The target was an SsgA family regulator of sporulation and cell division from Streptomyces. Its site combined an exposed strand edge with a largely hydrophobic patch near the C-terminus.

Here is the target sequence: MATFSDGSLPDQRSTTRRVIAHQVREDTRIPVTTTLRYDSRDPYAVGFVFHVAPGADVVWYVDRGMLHAGVDAPAGTGDVRVSPSPGGEVLLDLDRDGHRALIAVDRGPLVKLLRKSYALVPLGGESAHLDWTAVTDALAS

And here is the starting minibinder, 92 residues long: MARRKRVAAGGGNVKRKMLKEFRKQIEEMFEKFSKEELERAEENLEELKRDLEEEVRRNPDRDDDEEKDFIIMAELLEVLGEVLERKLKERE

Co-folded model of the target and the binder:
Amino acid sequence: MATFSDGSLPDQRSTTRRVIAHQVREDTRIPVTTTLRYDSRDPYAVGFVFHVAPGADVVWYVDRGMLHAGVDAPAGTGDVRVSPSPGGEVLLDLDRDGHRALIAVDRGPLVKLLRKSYALVPLGGESAHLDWTAVTDALAS
Amino acid sequence: MARRKRVAAGGGNVKRKMLKEFRKQIEEMFEKFSKEELERAEENLEELKRDLEEEVRRNPDRDDDEEKDFIIMAELLEVLGEVLERKLKERE
């Protein structure tokens, strides 16, 4: 797979940031310790690791370009929708197989994670970090 | 402690973008291939498909990340097949 071309590189291929997100329900906001994650080996994706209970993590991968747009204006039309909300938060509307969650994340920490990710892989430069050499070599042999 | 099933989610747009870029690169590569090179690539693709099927059989207890990787590889191989078929027809 393209993302495995050099698994021995130093940890500078990724960046993480721990935040307190909130699951928004009708009349409650439930704090969820969350790890934001970007790895250059999966250059289009930002991972949201929601630590919902001891030993229980829920992981969502969100398109980085969608997040980039979604911090300032509604973005997304499928199972992940991202929009700014009043008060300096970004709202993630996550829906898969009937499991829907509305998660609020502070805009500042999210933007900082994104900026660090741009230092690893420039926005729009993701294709240079996809390495198909193993697949293409197998086809040409 | 009870461990809830965890499935990586939300990757549809990520996968779509990756597959679109892969298709673009494969289109450019195969455009340079002769008919004979395309025929050889088709044979090699069938071998890669068989290898993937065997790996699935050897790893029935795959975790969610392994299953995601397997699904992505299968979709890459399908894209390869689609492009090869069209490029071979162009050389008829």
């Amino acid at each position: 797979m393209a993302t495995f071309s050099d698994g021995s590189l130093p940890d500078q291929r990724s960046t993480t940031r721990r935040v307190i997100a909130h699951q928004v329900r009708e009349d409650t906001r439930i704090p969820v310790t969350t790890t934001l994650r970007y790895d250059s080996r999966d250059p289009y994706a930002v991972g949201f690791v929601f630590h919902v209970a001891p030993g229980a993590d829920v992981v969502w991968y969100v398109d980085r370009g969608m997040l980039h747009a979604g911090v300032d204006a509604p973005a997304g039309t499928g199972d992940v929708r991202v929009s700014p909300s009043p008060g300096g938060e970004v709202l993630l509307d996550l829906d898969r197989d009937g499991h829907r969650a509305l998660i609020a994340v502070d805009r500042g920490p999210l933007v900082k994670l994104l900026r660090k990710s741009y230092a690893l892989v420039p926005l729009g430069g993701e294709s240079a970090h996809l390495d198909w050499t193993a697949v293409t070599d197998a086809l040409a042999s | 402690m009870a461990r809830r099933k965890r499935v990586a989610a939300g990757g549809g747009n990520v996968k779509r973008k990756m597959l679109k870029e892969f298709r673009k690169q494969i289109e450019e590569m195969f455009e340079k291939f002769s008919k004979e090179e395309l025929e050889r690539a088709e044979e090699n693709l069938e071998e890669l498909k068989r290898d993937l099927e065997e790996e699935v059989r050897r790893n029935p207890d795959r975790d969610d990340d392994e299953e995601k990787d397997f699904i992505i590889m299968a979709e890459l191989l399908e894209v390869l097949g689609e492009v090869l078929e069209r490029k071979l027809k162009e050389r008829e």

All the structures and changes in binding you'll meet were computed predictions, not experimental observations.

At the start, the binder's strand paired with target Val59 and Tyr61. Its first helix ran past target Tyr44, Asp63 and Trp132, and all three helices gathered around target Leu139. Each design was made from, and compared with, the best so far, which I'll call the parent sequence.

We begin with V14K, which was predicted to diminish binding sharply. Val14, in the binder's first helix, had nestled against target Tyr44, Ala45 and Asp63. With lysine, no reliable bound arrangement emerged. Presumably the spot was too snug for a long, charged side chain, despite the nearby aspartate.

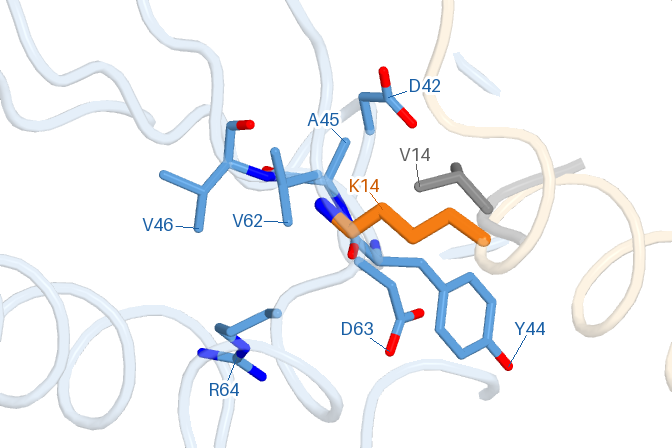
V14K is overlaid on the earlier pose, with the old side chain in gray, the new in orange, and target residues including Tyr44, Ala45 and Asp63 in blue. Each close-up shows one of several predicted models, with close polar atoms joined by dashes; the description keeps to bonds found in a majority of the models.

With F22W, predicted binding was weaker. Phe22, in the same helix, had leaned on target Trp132, and tryptophan reached target Leu130 too. But the binder shifted, and its Ala9 lost a backbone hydrogen bond to target Tyr61, suggesting that the larger ring fitted only at a cost elsewhere.

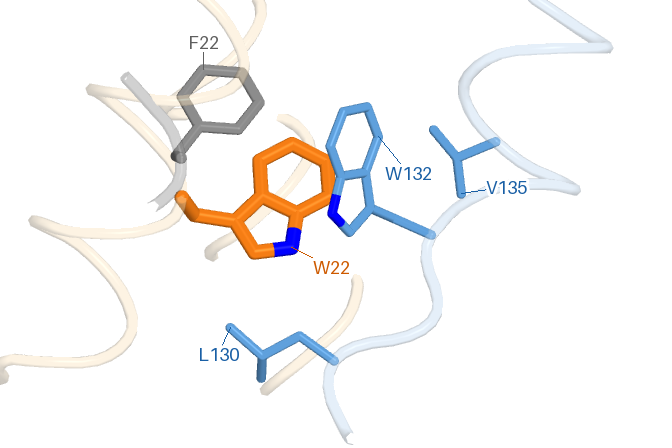
F22W is shown with target Leu130, Trp132 and Val135.

A8I, on the binder's strand, was predicted to be neutral. Alanine and isoleucine both rested against target Tyr61, whose backbone hydrogen bond passed from binder Ala9 to Gly10. The extra bulk apparently offered little.

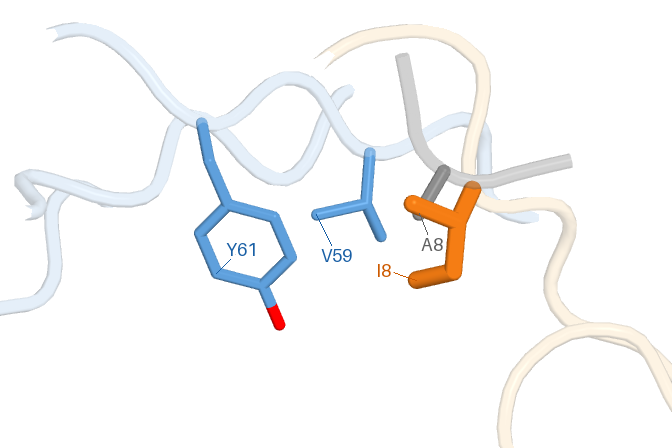
A8I appears beside target Val59 and Tyr61.

The V14A design scored about level with the parent sequence. Alanine kept valine's contacts with target Tyr44, Ala45 and Asp63, so a small nonpolar group seemed sufficient here.

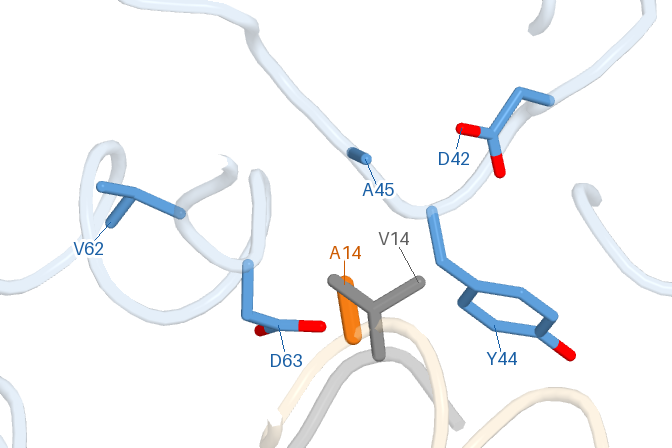
V14A faces target Tyr44, Ala45 and Asp63.

A41V, in the second helix, was expected to make a weaker binder. Alanine had only grazed target Leu139, whereas valine pressed against it. The contacts alone didn't explain the setback.

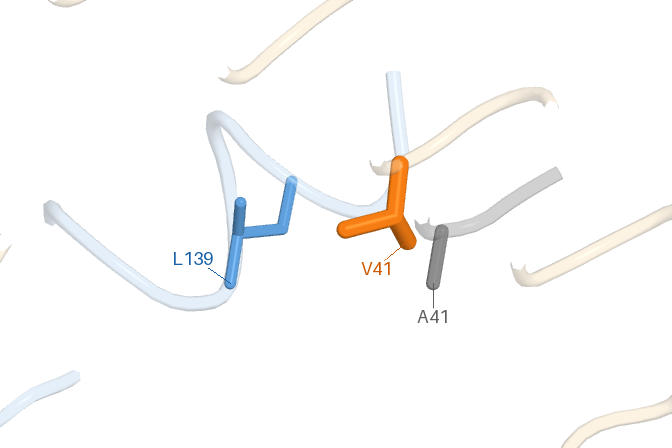
A41V sits next to target Leu139.

N44F+L76Q was predicted to be strongly deleterious. Binder Asn44 had hydrogen-bonded to the backbone of target Ala138 and Leu139, while binder Leu76 had touched target Trp132. The new complex could not be placed with confidence. A phenyl ring cannot make those bonds, and glutamine put a polar group at a nonpolar contact, so either swap could have been responsible.

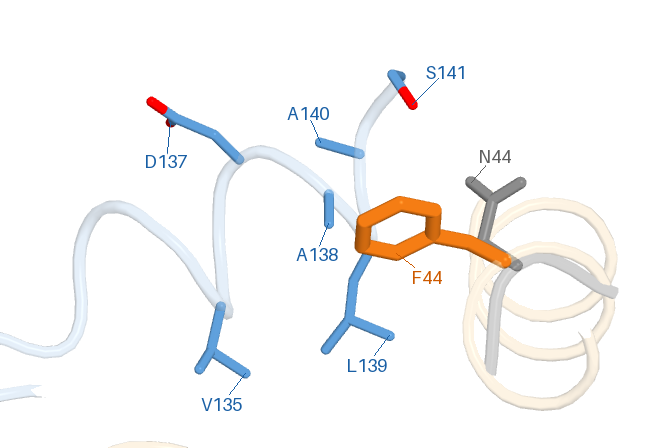
N44F is overlaid on the earlier pose near target Ala138, Leu139 and Ser141.

R4G+D69F scored below the parent sequence. Neither Arg4, in a binder loop, nor Asp69, in its third helix, had held a lasting contact. Afterward, glycine just brushed target Gly55 and phenylalanine found no steady partner, leaving the cause unclear.

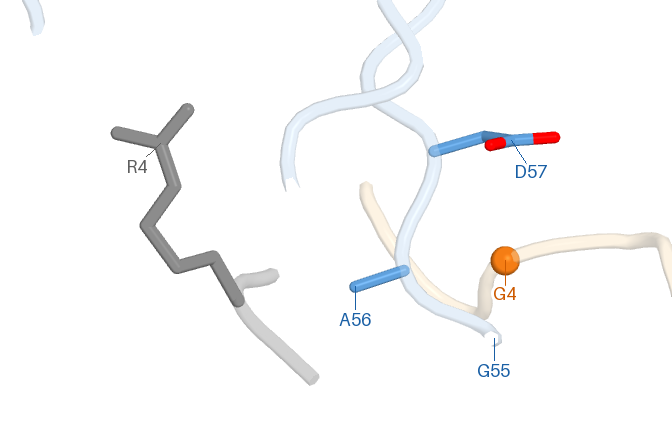
R4G is shown near target Gly55 and Asp57, with the old binder superimposed on the new pose.

N13L was predicted to boost binding. In the first helix, asparagine had touched target Met66, and leucine lay against both Met66 and Asp63. A hydrophobic side chain plausibly suited the methionine better. Binder Arg6 also gained a salt bridge to target Asp57. This design replaced the start as the parent sequence.

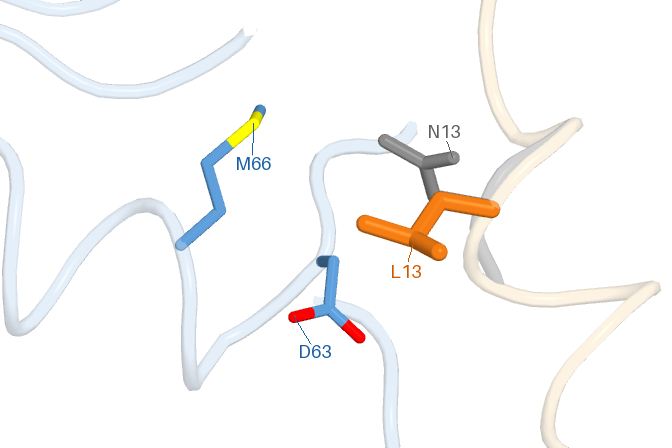
N13L lies alongside target Asp63 and Met66.

For K5M+D64A, predicted binding was stronger. Binder Lys5 had made a backbone hydrogen bond to target Asp57. Methionine instead lay across target Val49, Asp57 and Val59, and binder Arg6 took over that bond. In the third helix, Ala64 met target Val59, where aspartate had lacked a stable contact, and neighboring binder Asp65 engaged target Arg37 and Tyr61. Nonpolar cover for the target's strand may have helped, though neither swap was tested alone. Both were carried forward.

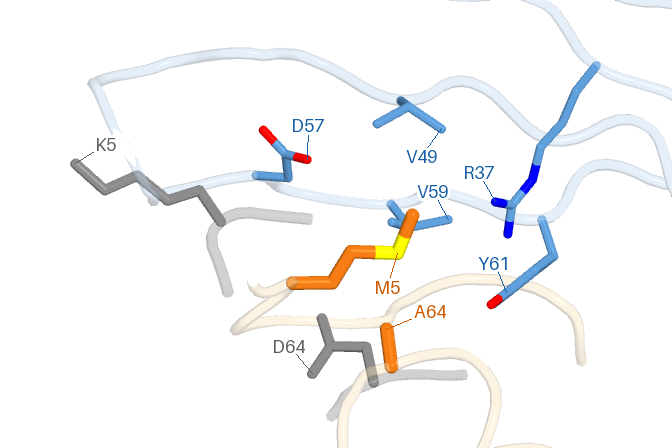
K5M+D64A is shown with target Arg37, Val49, Asp57, Val59 and Tyr61, the old binder superimposed on the new pose.

L80Y was predicted to be deleterious. Tyrosine kept leucine's contact from the third helix to target Leu139. However, binder Phe30 came away from that residue, and binder Asn44 lost its hydrogen bond to target Ala138. The big ring may have crowded this corner.

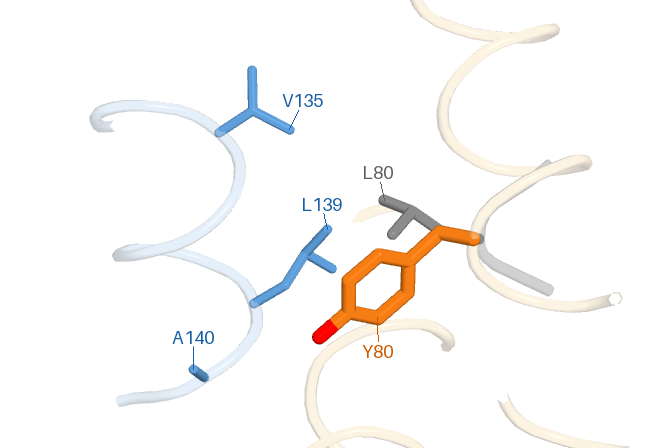
L80Y appears among target Val135, Leu139 and Ala140.

The D65N design was expected to be a weaker binder. Asparagine preserved the hydrogen bond to target Tyr61 but gave up the salt bridge to target Arg37. Since the two side chains are similar in size, the charge was probably what mattered.

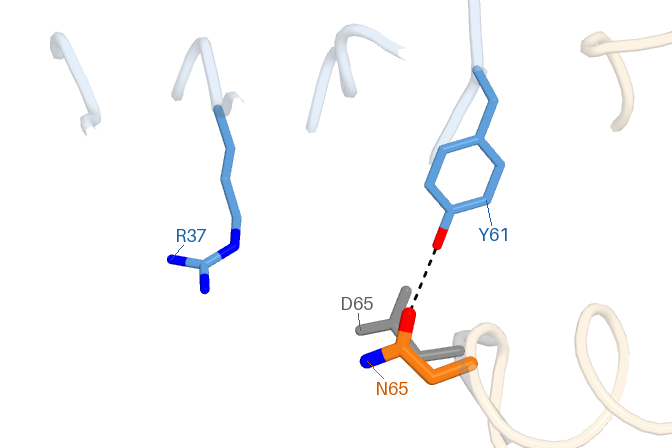
D65N is seen with target Arg37 and Tyr61.

Predicted binding was far weaker with K17A. From the first helix, Lys17 had lain against target Tyr44 and formed a salt bridge with target Asp63. Alanine retained only the tyrosine contact, and binder Arg6 and Val7 lost backbone bonds to the target's strand. The lysine likely helped hold both helix and strand in position.

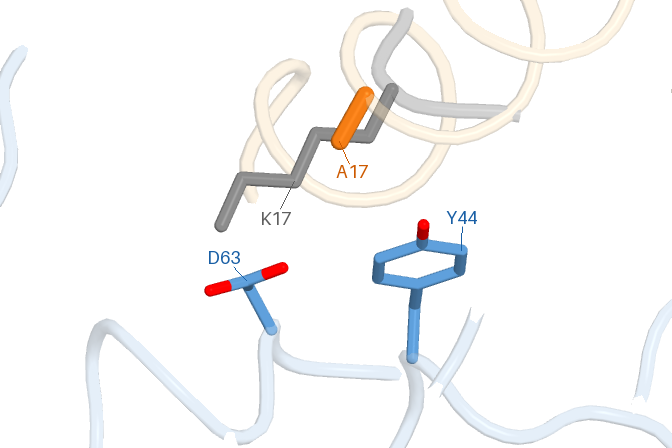
K17A is shown opposite target Tyr44 and Asp63.

L76A was predicted to be beneficial. Alanine still reached target Trp132 from the third helix, as leucine had. Binder Phe22 gained a contact with target Val135, although binder Met18 left the tryptophan. Perhaps the smaller side chain let the helices settle more comfortably. The swap joined the parent sequence.

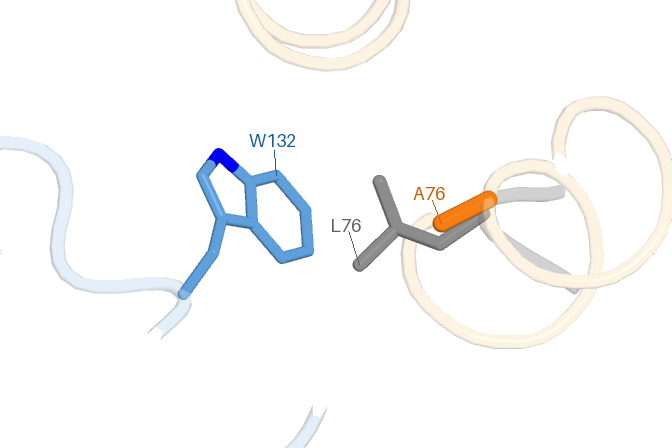
L76A sits beside target Trp132.

L80V scored above that new parent sequence. Valine, like leucine, touched target Leu139, and binder Phe33 now reached target Ala140. Binder Phe30 lost its contact with target Leu139, just as with tyrosine, so that loss couldn't explain their opposite outcomes. Size seemed the better explanation, and valine was kept.

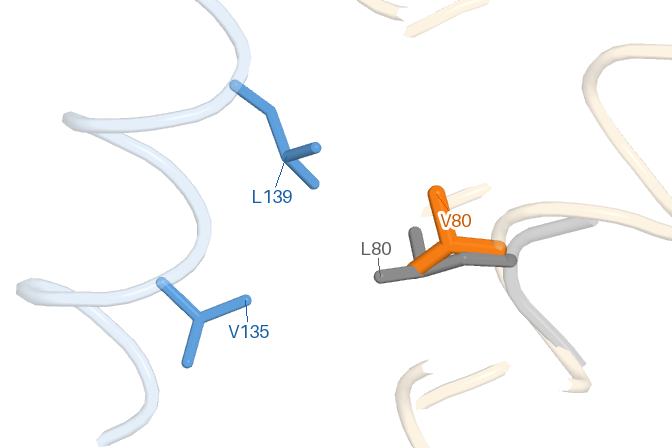
L80V is pictured with target Val135 and Leu139.

A9D was predicted to diminish binding. Binder Ala9 had paired with the backbone of target Val59 and Tyr61 and rested on target Trp60. Aspartate merely skimmed target Tyr61 and Val80, and binder Val7 and Gly11 lost backbone bonds too. A charge in this nonpolar setting probably loosened the strand pairing.

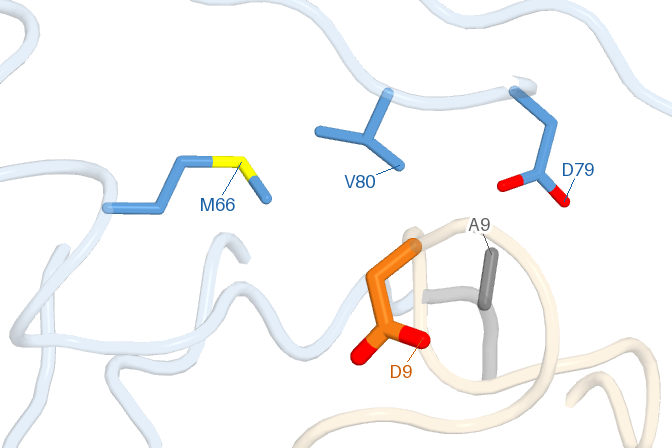
A9D is shown near target Met66, Asp79 and Val80, with the old binder superimposed on the new pose.

F22L left predicted binding essentially unchanged. Leucine held on to target Trp132 but not Val135. Binder Met18 regained the tryptophan while binder Asn44 lost contacts, so gains and losses may have canceled. The parent sequence kept phenylalanine.

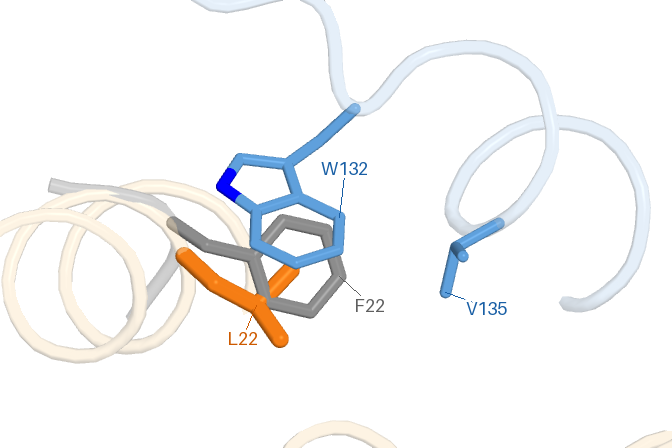
F22L faces target Trp132 and Val135.

F22I+A41F was expected to be a much weaker binder. Isoleucine also kept target Trp132 and lost Val135. Binder Phe41 pressed on target Leu139 and Ala140, where alanine had hardly reached, and binder Met29 and Phe33 lost their contacts there. Crowding at position 41 would fit the A41V result, but the branched isoleucine could also have contributed.

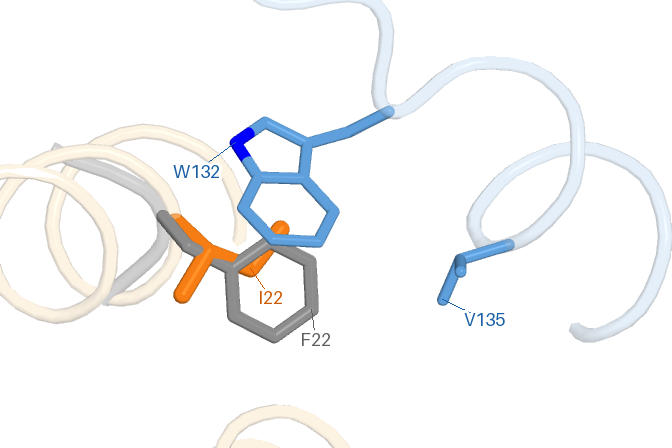
F22I appears with target Trp132 and Val135.

So the best design overall was K5M+N13L+D64A+L76A+L80V. Its interface was modelled with confidence, and it was predicted to bind far more strongly than the start.

Here is its sequence: MARRMRVAAGGGLVKRKMLKEFRKQIEEMFEKFSKEELERAEENLEELKRDLEEEVRRNPDRDADEEKDFIIMAEALEVVGEVLERKLKERE

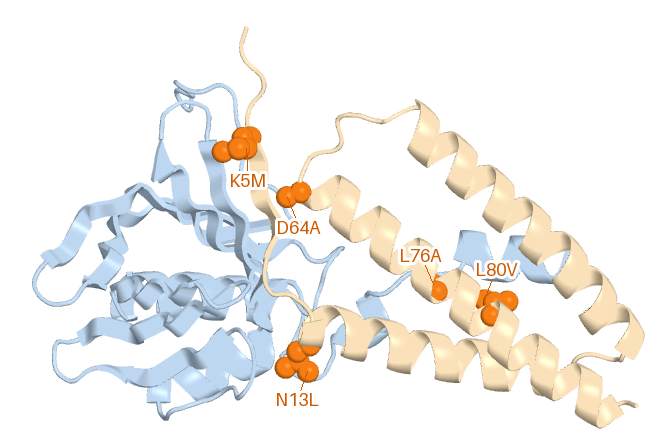
The final complex shows the target in pale blue and the binder in pale orange, with side chains changed from the start as orange spheres.

What, then, did this target want from a binder? First, the predictions favored a strand paired with the target's backbone from Gly55 to Tyr61, through binder Met5, Val7, Ala9 and the adjoining Gly11, with a small, uncharged side chain at position 9. Second, they favored matched charges: binder Lys17 against target Asp63, and binder Asp65 against target Arg37. Around these, they preferred leucine at binder position 13, valine or alanine at 14, and Met5 together with Ala64.

Third, on the target's Trp132 to Leu139 patch, they favored nonpolar side chains of restrained size: phenylalanine or leucine at binder position 22, alanine at 41 and 76, and valine at 80, with binder Asn44 bonding to the target's backbone alongside. They argued against lysine at binder position 14, aspartate at 9, removing either matched charge, and adding bulk at 22, 41 or 80. On that patch, a larger side chain could touch more of the target and still give weaker predicted binding.